Scientist: Which surface of the target, the bacterial UPF0235 protein DMF85_02030, does this minibinder cover?

Colleague: The modelled site spans the target's N-terminal strand, the loops beside it and a helix near the C-terminus. All structures and effects here come from computation, not from experiment.

Scientist: The target sequence is: MIPLTVDAAGRATFAVRVVPRAGRTSVAGTRGDALLIRLAAPPVEGAANDALLRFLATLFACPLRSVTILSGEKSRDKRVGIAADPATVAAKLQSVICRLSLP

The 79-residue starting binder, our first incumbent, is: SKAEEELLRKGIEAFIRRKRRIIKRYKEENGLENERREYTLIVRPTKTELLFILELGEMRYIMVFKDGRLTMRARPINQ

Structure prediction before any mutation:
């Protein structure tokens, strides 16, 4: 499962592992403690991060400005922050992950 | 499914009420009422229950929501 850290600002933060050059952007489950995301973005600097932020904003139904890459901007292993209620973020994460693997 | 969504919704509501008490008590016991506190949260659903693991300070709180009830135990975090 994915542990969330609620930081001092009240943001829900968690680890993301990106698999680049996918055919489409989707949640692919988990890798260790990280949310595994296949990311479809052109090989242009910044495009992958932009795609990730937009995908997460849509996934959590929050404004794009609420989503931040906190570390790992140039790495497959990132930490992201969502400026939204942490329990709501945790519930959405679990819904997405477990929808296909509830047993 | 509607049943799974309801379990998640009710379980999260029960968790939020318990979490508020845990954090309030922690702040009072440690003289931290003017400071924000970081904590770690894990949520794991099954078909019939929700598991919540909350880590705050040196304590781990393990909560299970099942049959409309939230139960809890607390233990020190092992390192």
């Amino acid at each position: 499962m994915i542990p969330l850290t609620v930081d001092a600002a009240g943001r829900a933060t968690f680890a993301v592992r990106v698999v680049p050059r996918a055919g489409r952007t989707s949640v692919a489950g988990t890798r260790g403690d990280a949310l595994l995301i296949r990311l479809a973005a052109p090989p242009v600097e910044g495009a992958a991060n932009d795609a990730l932020l937009r995908f997460l904003a849509t996934l959590f139904a929050c404004p794009l400005r609420s989503v931040t890459i906190l570390s790992g901007e140039k790495s497959r292993d990132k930490r992201v922050g969502i400026a939204a209620d942490p329990a709501t973020v945790a519930a959405k994460l679990q819904s997405v992950i477990c929808r296909l693997s509830l047993p | 499914s509607k049943a799974e969504e309801e379990l998640l919704r009710k379980g999260i509501e029960a968790f939020i009420r318990r979490k508020r008490r845990i954090i309030k008590r922690y702040k009072e016991e440690n003289g931290l009422e003017n400071e924000r506190r970081e904590y770690t949260l894990i949520v794991r659903p099954t078909k019939t229950e929700l598991l919540f693991i909350l880590e705050l300070g040196e304590m781990r709180y393990i909560m299970v929501f099942k049959d409309g009830r939230l139960t809890m135990r607390a233990r020190p975090i092992n390192q």

Each design is compared with the incumbent, the best so far. Is the binder's V43T variant predicted to bind the target more strongly?

Colleague: No, it appears to bind more weakly. The mutation swaps a methyl for a hydroxyl in the binder's first strand. Neither version can be placed reliably on the target, so contacts can't explain the loss.

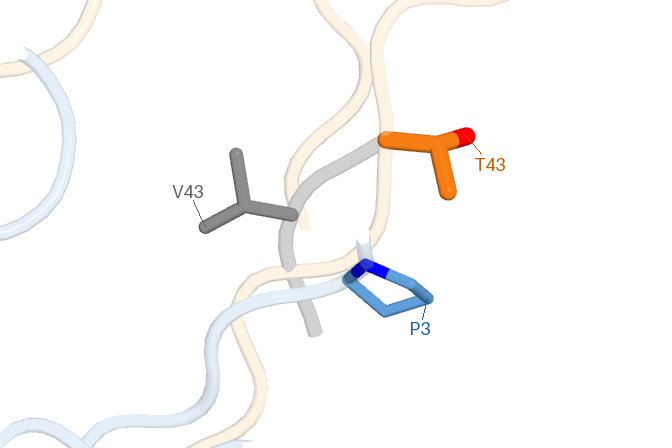
V43T near target P3, with the old binder overlaid on the new pose, the old side chain gray, the new one orange and the target's residues blue. Each close-up shows one of several predicted models, with close polar atoms joined by dashes; the discussion ignores those that don't recur across predictions.

Scientist: How's binding affected by L41D?

Colleague: Negatively, in the prediction. A hydrophobic side chain on that same strand becomes a charged one, which would be costly to bury, but the pose is uncertain before and after.

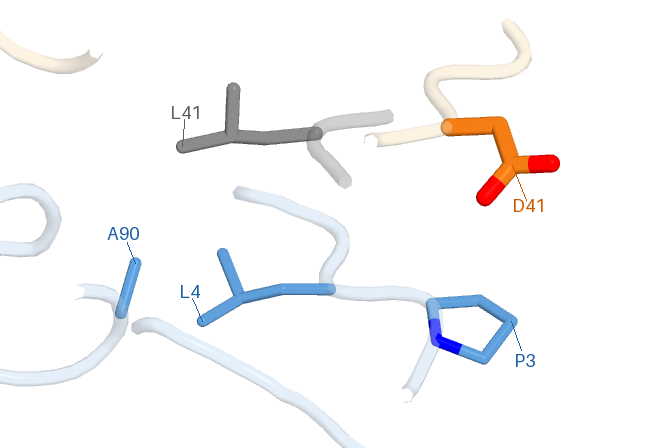
L41D with target P3, L4 and A90.

Scientist: Say what Y39L does to the interaction with the target.

Colleague: It is predicted to loosen it. The first strand trades an aromatic ring for a smaller aliphatic group, again with no dependable pose to interpret.

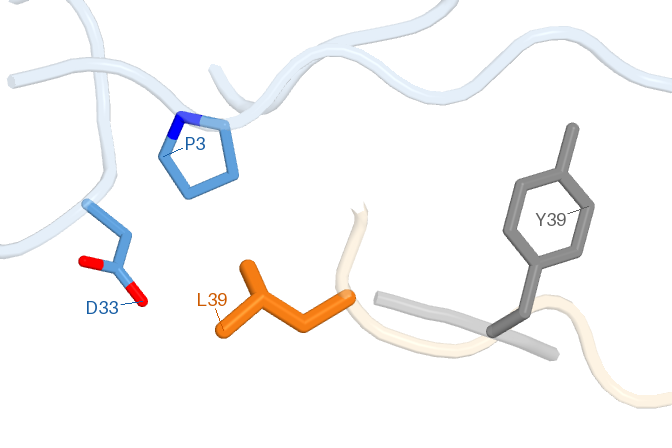
Y39L with target P3 and D33, the old binder overlaid on the new pose.

Scientist: Does the binder bind the target better with Y39R?

Colleague: No, worse, as modelled, and its placement remains unclear. Neither a greasy nor a positively charged replacement matches tyrosine, which suggests the ring matters. The start remains the incumbent.

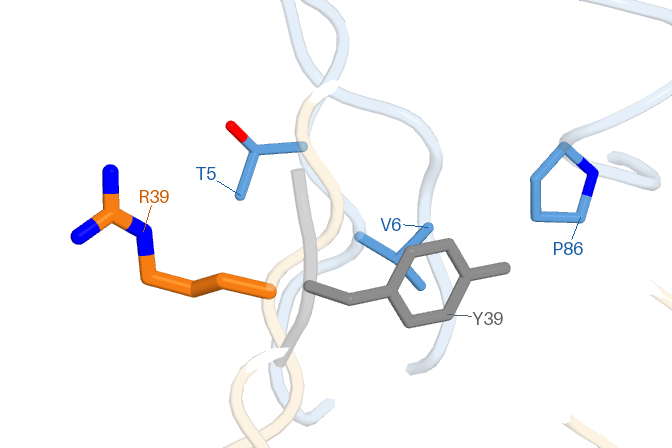
Y39R with target T5, V6 and P86.

Scientist: True or false: compared with the incumbent, I42W changes binding to the target very little.

Colleague: False; predicted binding improves greatly. The binder now takes a well-defined pose, with W42 on its first strand resting against target M1 and P3. A broad indole ring suits both a flexible methionine and the face of a proline, and probably covers this patch better than isoleucine can. The I42W design becomes the incumbent.

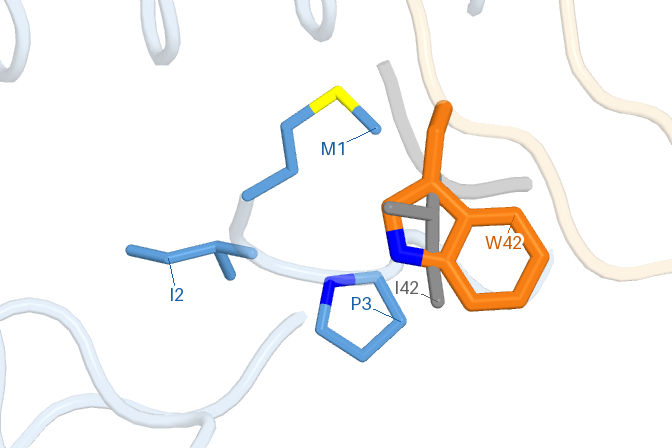
I42W with target M1, I2 and P3.

Scientist: Is the L50V variant going to bind the target worse?

Colleague: No, better, according to the prediction. Position 50 lies in the binder's second strand, and neither residue there keeps contact with the target. Elsewhere, binder L8 gains packing against target A91, while binder P45 loses its contact with target Q94. The effect seems indirect, perhaps a shift in how the binder's helix and sheet settle. L50V is carried forward with I42W.

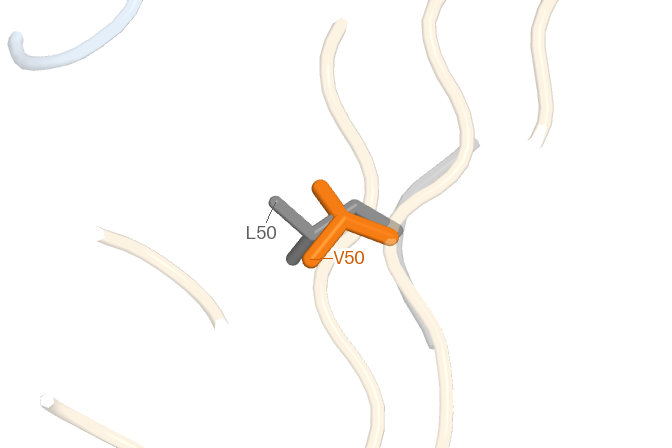
L50V, with no target residue near enough to draw.

Scientist: Is the T40W variant predicted to bind the target more strongly?

Colleague: No, it appears to bind far more weakly. Both residues at this first-strand position lie against target P3, so the extra bulk finds no new partner. Binder W42 already uses that proline, and a second indole may crowd the area.

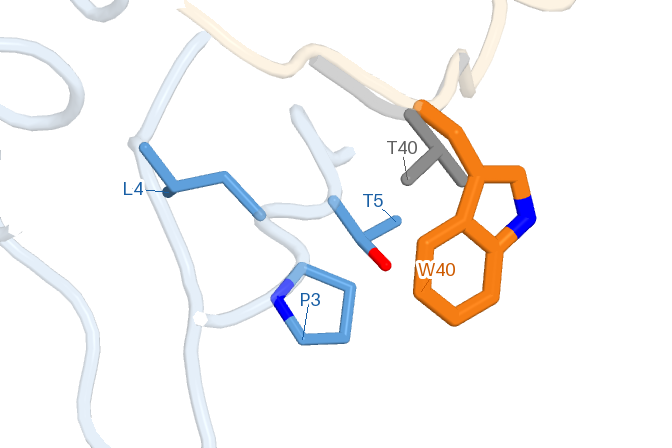
T40W with target P3, L4 and T5.

Scientist: How's binding affected by R36M?

Colleague: It isn't, really, in the model. This binder loop residue leans on target A8 either way, although binder E38 loses its contact with target D7. The positive charge seems dispensable, but the incumbent stays.

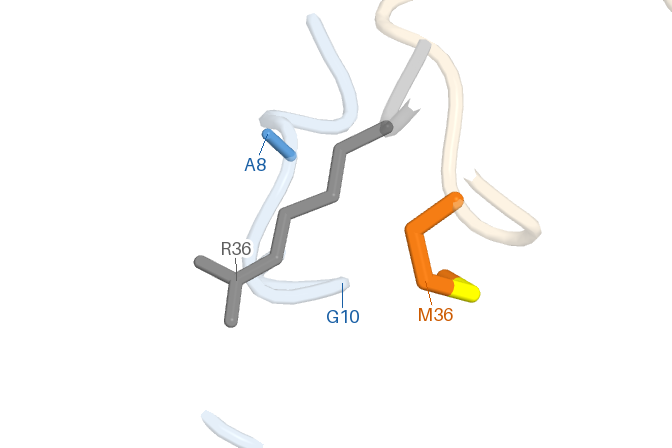
R36M with target A8 and G10, the old binder overlaid on the new pose.

Scientist: Say what E38P does to the interaction with the target.

Colleague: Nothing notable; the interaction is expected to hold. Binder E38, in the loop before the first strand, sits against target T5 and D7, whereas proline only grazes target V6, D7 and A8. The glutamate's packing may be worth little, or proline's rigidity may offset its loss. The mutation isn't kept.

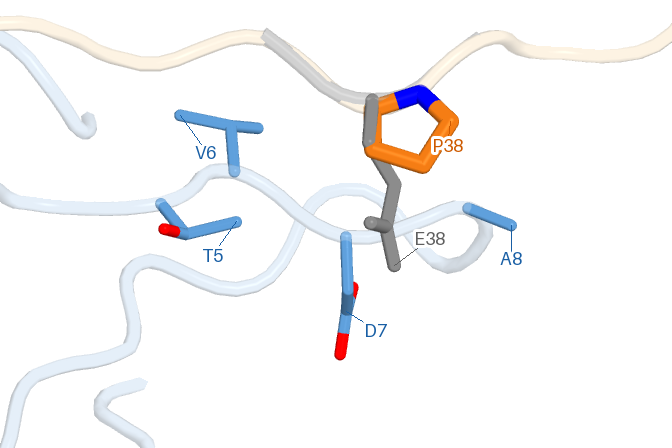
E38P with target T5, V6, D7 and A8.

Scientist: Does the binder bind the target better with L41D, now that it carries I42W/L50V?

Colleague: No, it is predicted to bind far worse. In the incumbent, L41 forms a backbone hydrogen bond with the backbone of target L4, while its side chain nestles against P86, A87 and A90 on the target helix. With aspartate, the binder has no reliable placement. That nonpolar patch probably offers a carboxylate nothing to replace the water it would shed.

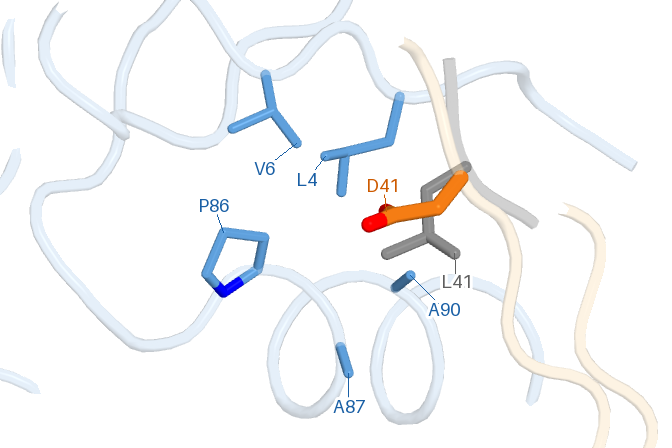
L41D overlaid on the earlier design's pose, with target L4, V6, P86, A87 and A90.

Scientist: True or false: compared with the incumbent, A3E changes binding to the target very little.

Colleague: True, as computed. Neither alanine nor glutamate at this spot in the binder's first helix has a lasting contact with the target, so the new charge presumably faces solvent. The incumbent is unchanged.

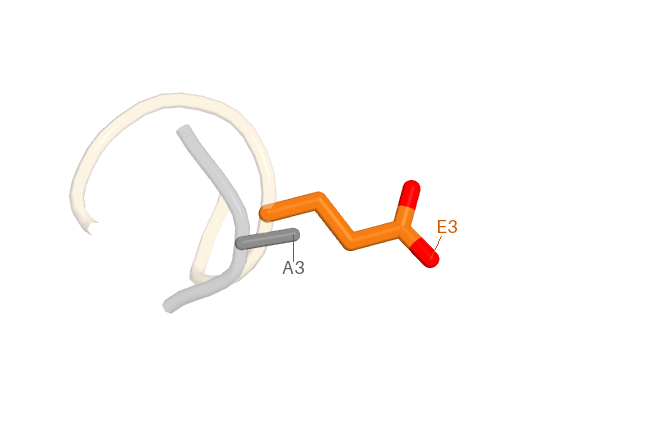
A3E, with no target residue within drawing range.

Scientist: Is the Y39Q variant going to bind the target worse?

Colleague: Yes, far worse, by prediction. Binder Y39 pairs with target V6 through a hydrogen bond between their backbones and also packs against it. With glutamine, the pose becomes uncertain. Glutamine has the same backbone groups, so the ring likely holds the pairing in place, which also fits the losses with leucine and arginine.

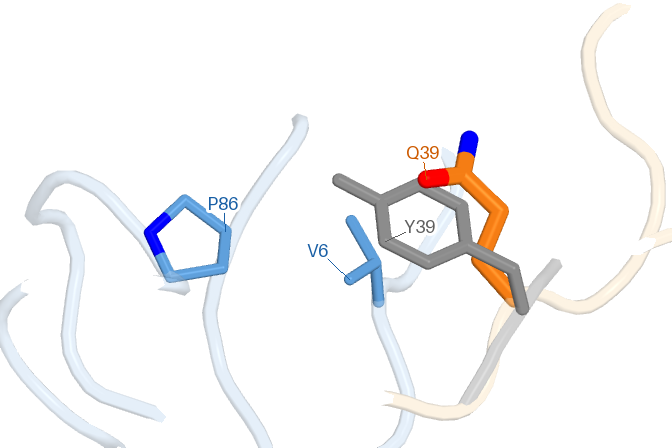
Y39Q with target V6 and P86.

Scientist: Is the T40M variant predicted to bind the target more strongly?

Colleague: No, it appears to bind more weakly. Methionine keeps the contact with target P3 and also reaches target T5, so touching more of the target is no guarantee of a gain. Since tryptophan also loses here, a compact, beta-branched residue like threonine may best support the binder's strand.

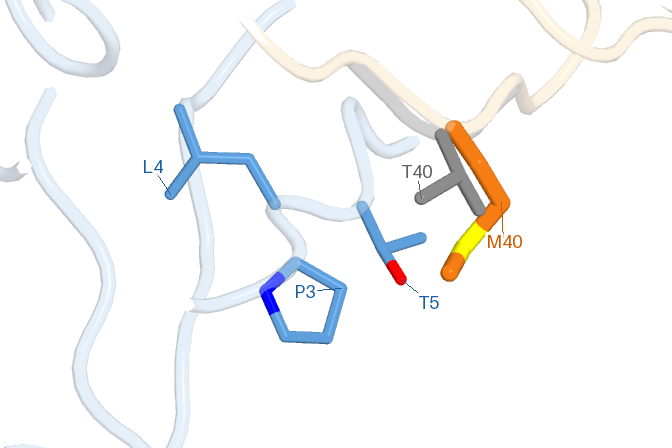
T40M with target P3, L4 and T5.

Scientist: How's binding affected by I16N?

Colleague: Positively, in the prediction. I16, in the binder's first helix, only brushes target D85, whereas asparagine hydrogen-bonds to it. An amide can donate to a carboxylate and a hydrocarbon cannot, which plausibly explains the gain. I16N joins I42W/L50V in the new incumbent.

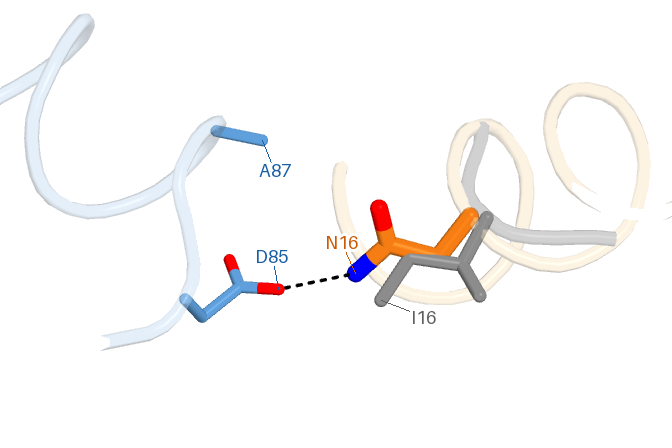
I16N with target D85 and A87.

Scientist: Say what E38V does to the interaction with the target.

Colleague: Nothing notable; the modelled interaction holds. Valine meets target D7 as glutamate does, and binder R36 picks up a contact with target A9. Together with the proline result, that suggests a tolerant loop position. The incumbent keeps E38.

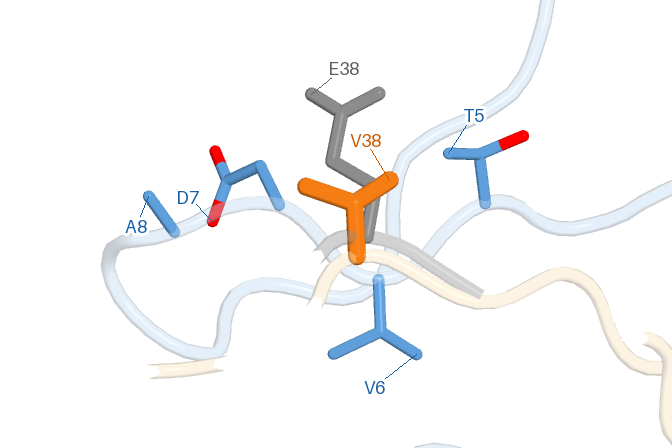
E38V with target T5, V6, D7 and A8.

Scientist: Does the binder bind the target better with I53T?

Colleague: No, predicted binding is about the same. I53, in the binder's second strand, makes a glancing contact with target M1 that threonine doesn't maintain. Binder R36 meanwhile gains a hydrogen bond to the backbone of target A8. These changes may be minor or may cancel, and the mutation isn't carried forward.

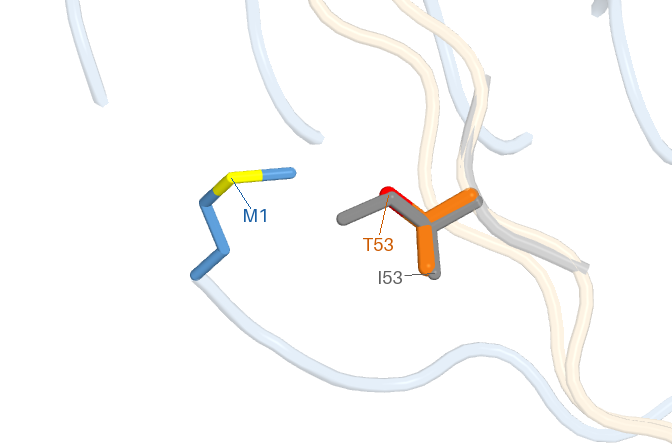
I53T with target M1.

Scientist: True or false: compared with the incumbent, R36Y changes binding to the target very little.

Colleague: True, in the model. Tyrosine lies against target D7 as well as A8, but binder E38 loses its own contact with that aspartate. One loop residue seems simply to take over from another, and the incumbent stands.

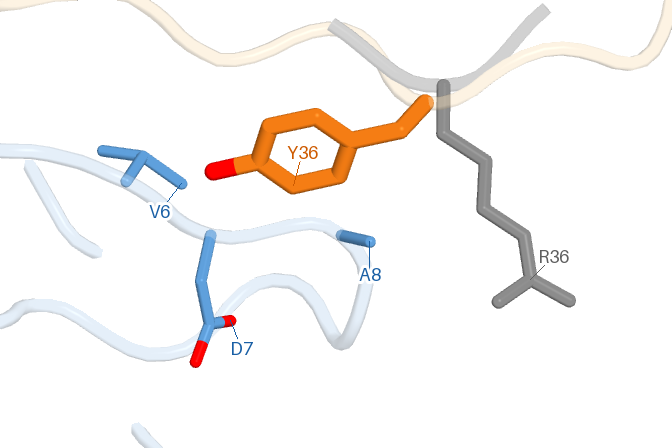
R36Y with target V6, D7 and A8.

Scientist: Which design is best overall?

Colleague: The one carrying I16N/I42W/L50V, which has a confidently modelled interface and is predicted to bind far better than the start. Its sequence is: SKAEEELLRKGIEAFNRRKRRIIKRYKEENGLENERREYTLWVRPTKTEVLFILELGEMRYIMVFKDGRLTMRARPINQ

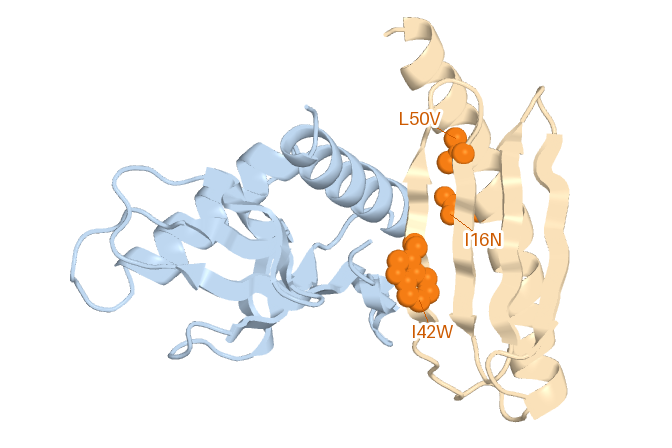
The whole final complex, with the target pale blue, the binder pale orange and the side chains changed by I16N/I42W/L50V as orange spheres.

Scientist: So what does this target want from a binder?

Colleague: The predictions favor a strand that pairs with the target's N-terminal strand, binder Y39 with target V6 and binder L41 with target L4. Along the binder's strand they favor tyrosine at 39, compact threonine at 40, tryptophan at 42 to cover target M1 and P3, and hydrophobic L41 and V43 facing the target's alanine-rich helix. Binder R44 adds contacts with target M1 and Q94, and binder L8, I12 and F15 also cover the target helix, though no mutation tests these residues.

Beyond that strand, they favor a hydrogen-bond donor at binder position 16, opposite target D85, and valine at binder position 50, apparently for indirect reasons. Binder positions 3, 36, 38 and 53 tolerate the replacements tried. For predicted binding, the things to avoid in the binder are losing the ring at 39, bulk at 40, a negative charge at 41 and, on thinner evidence, a polar group at 43.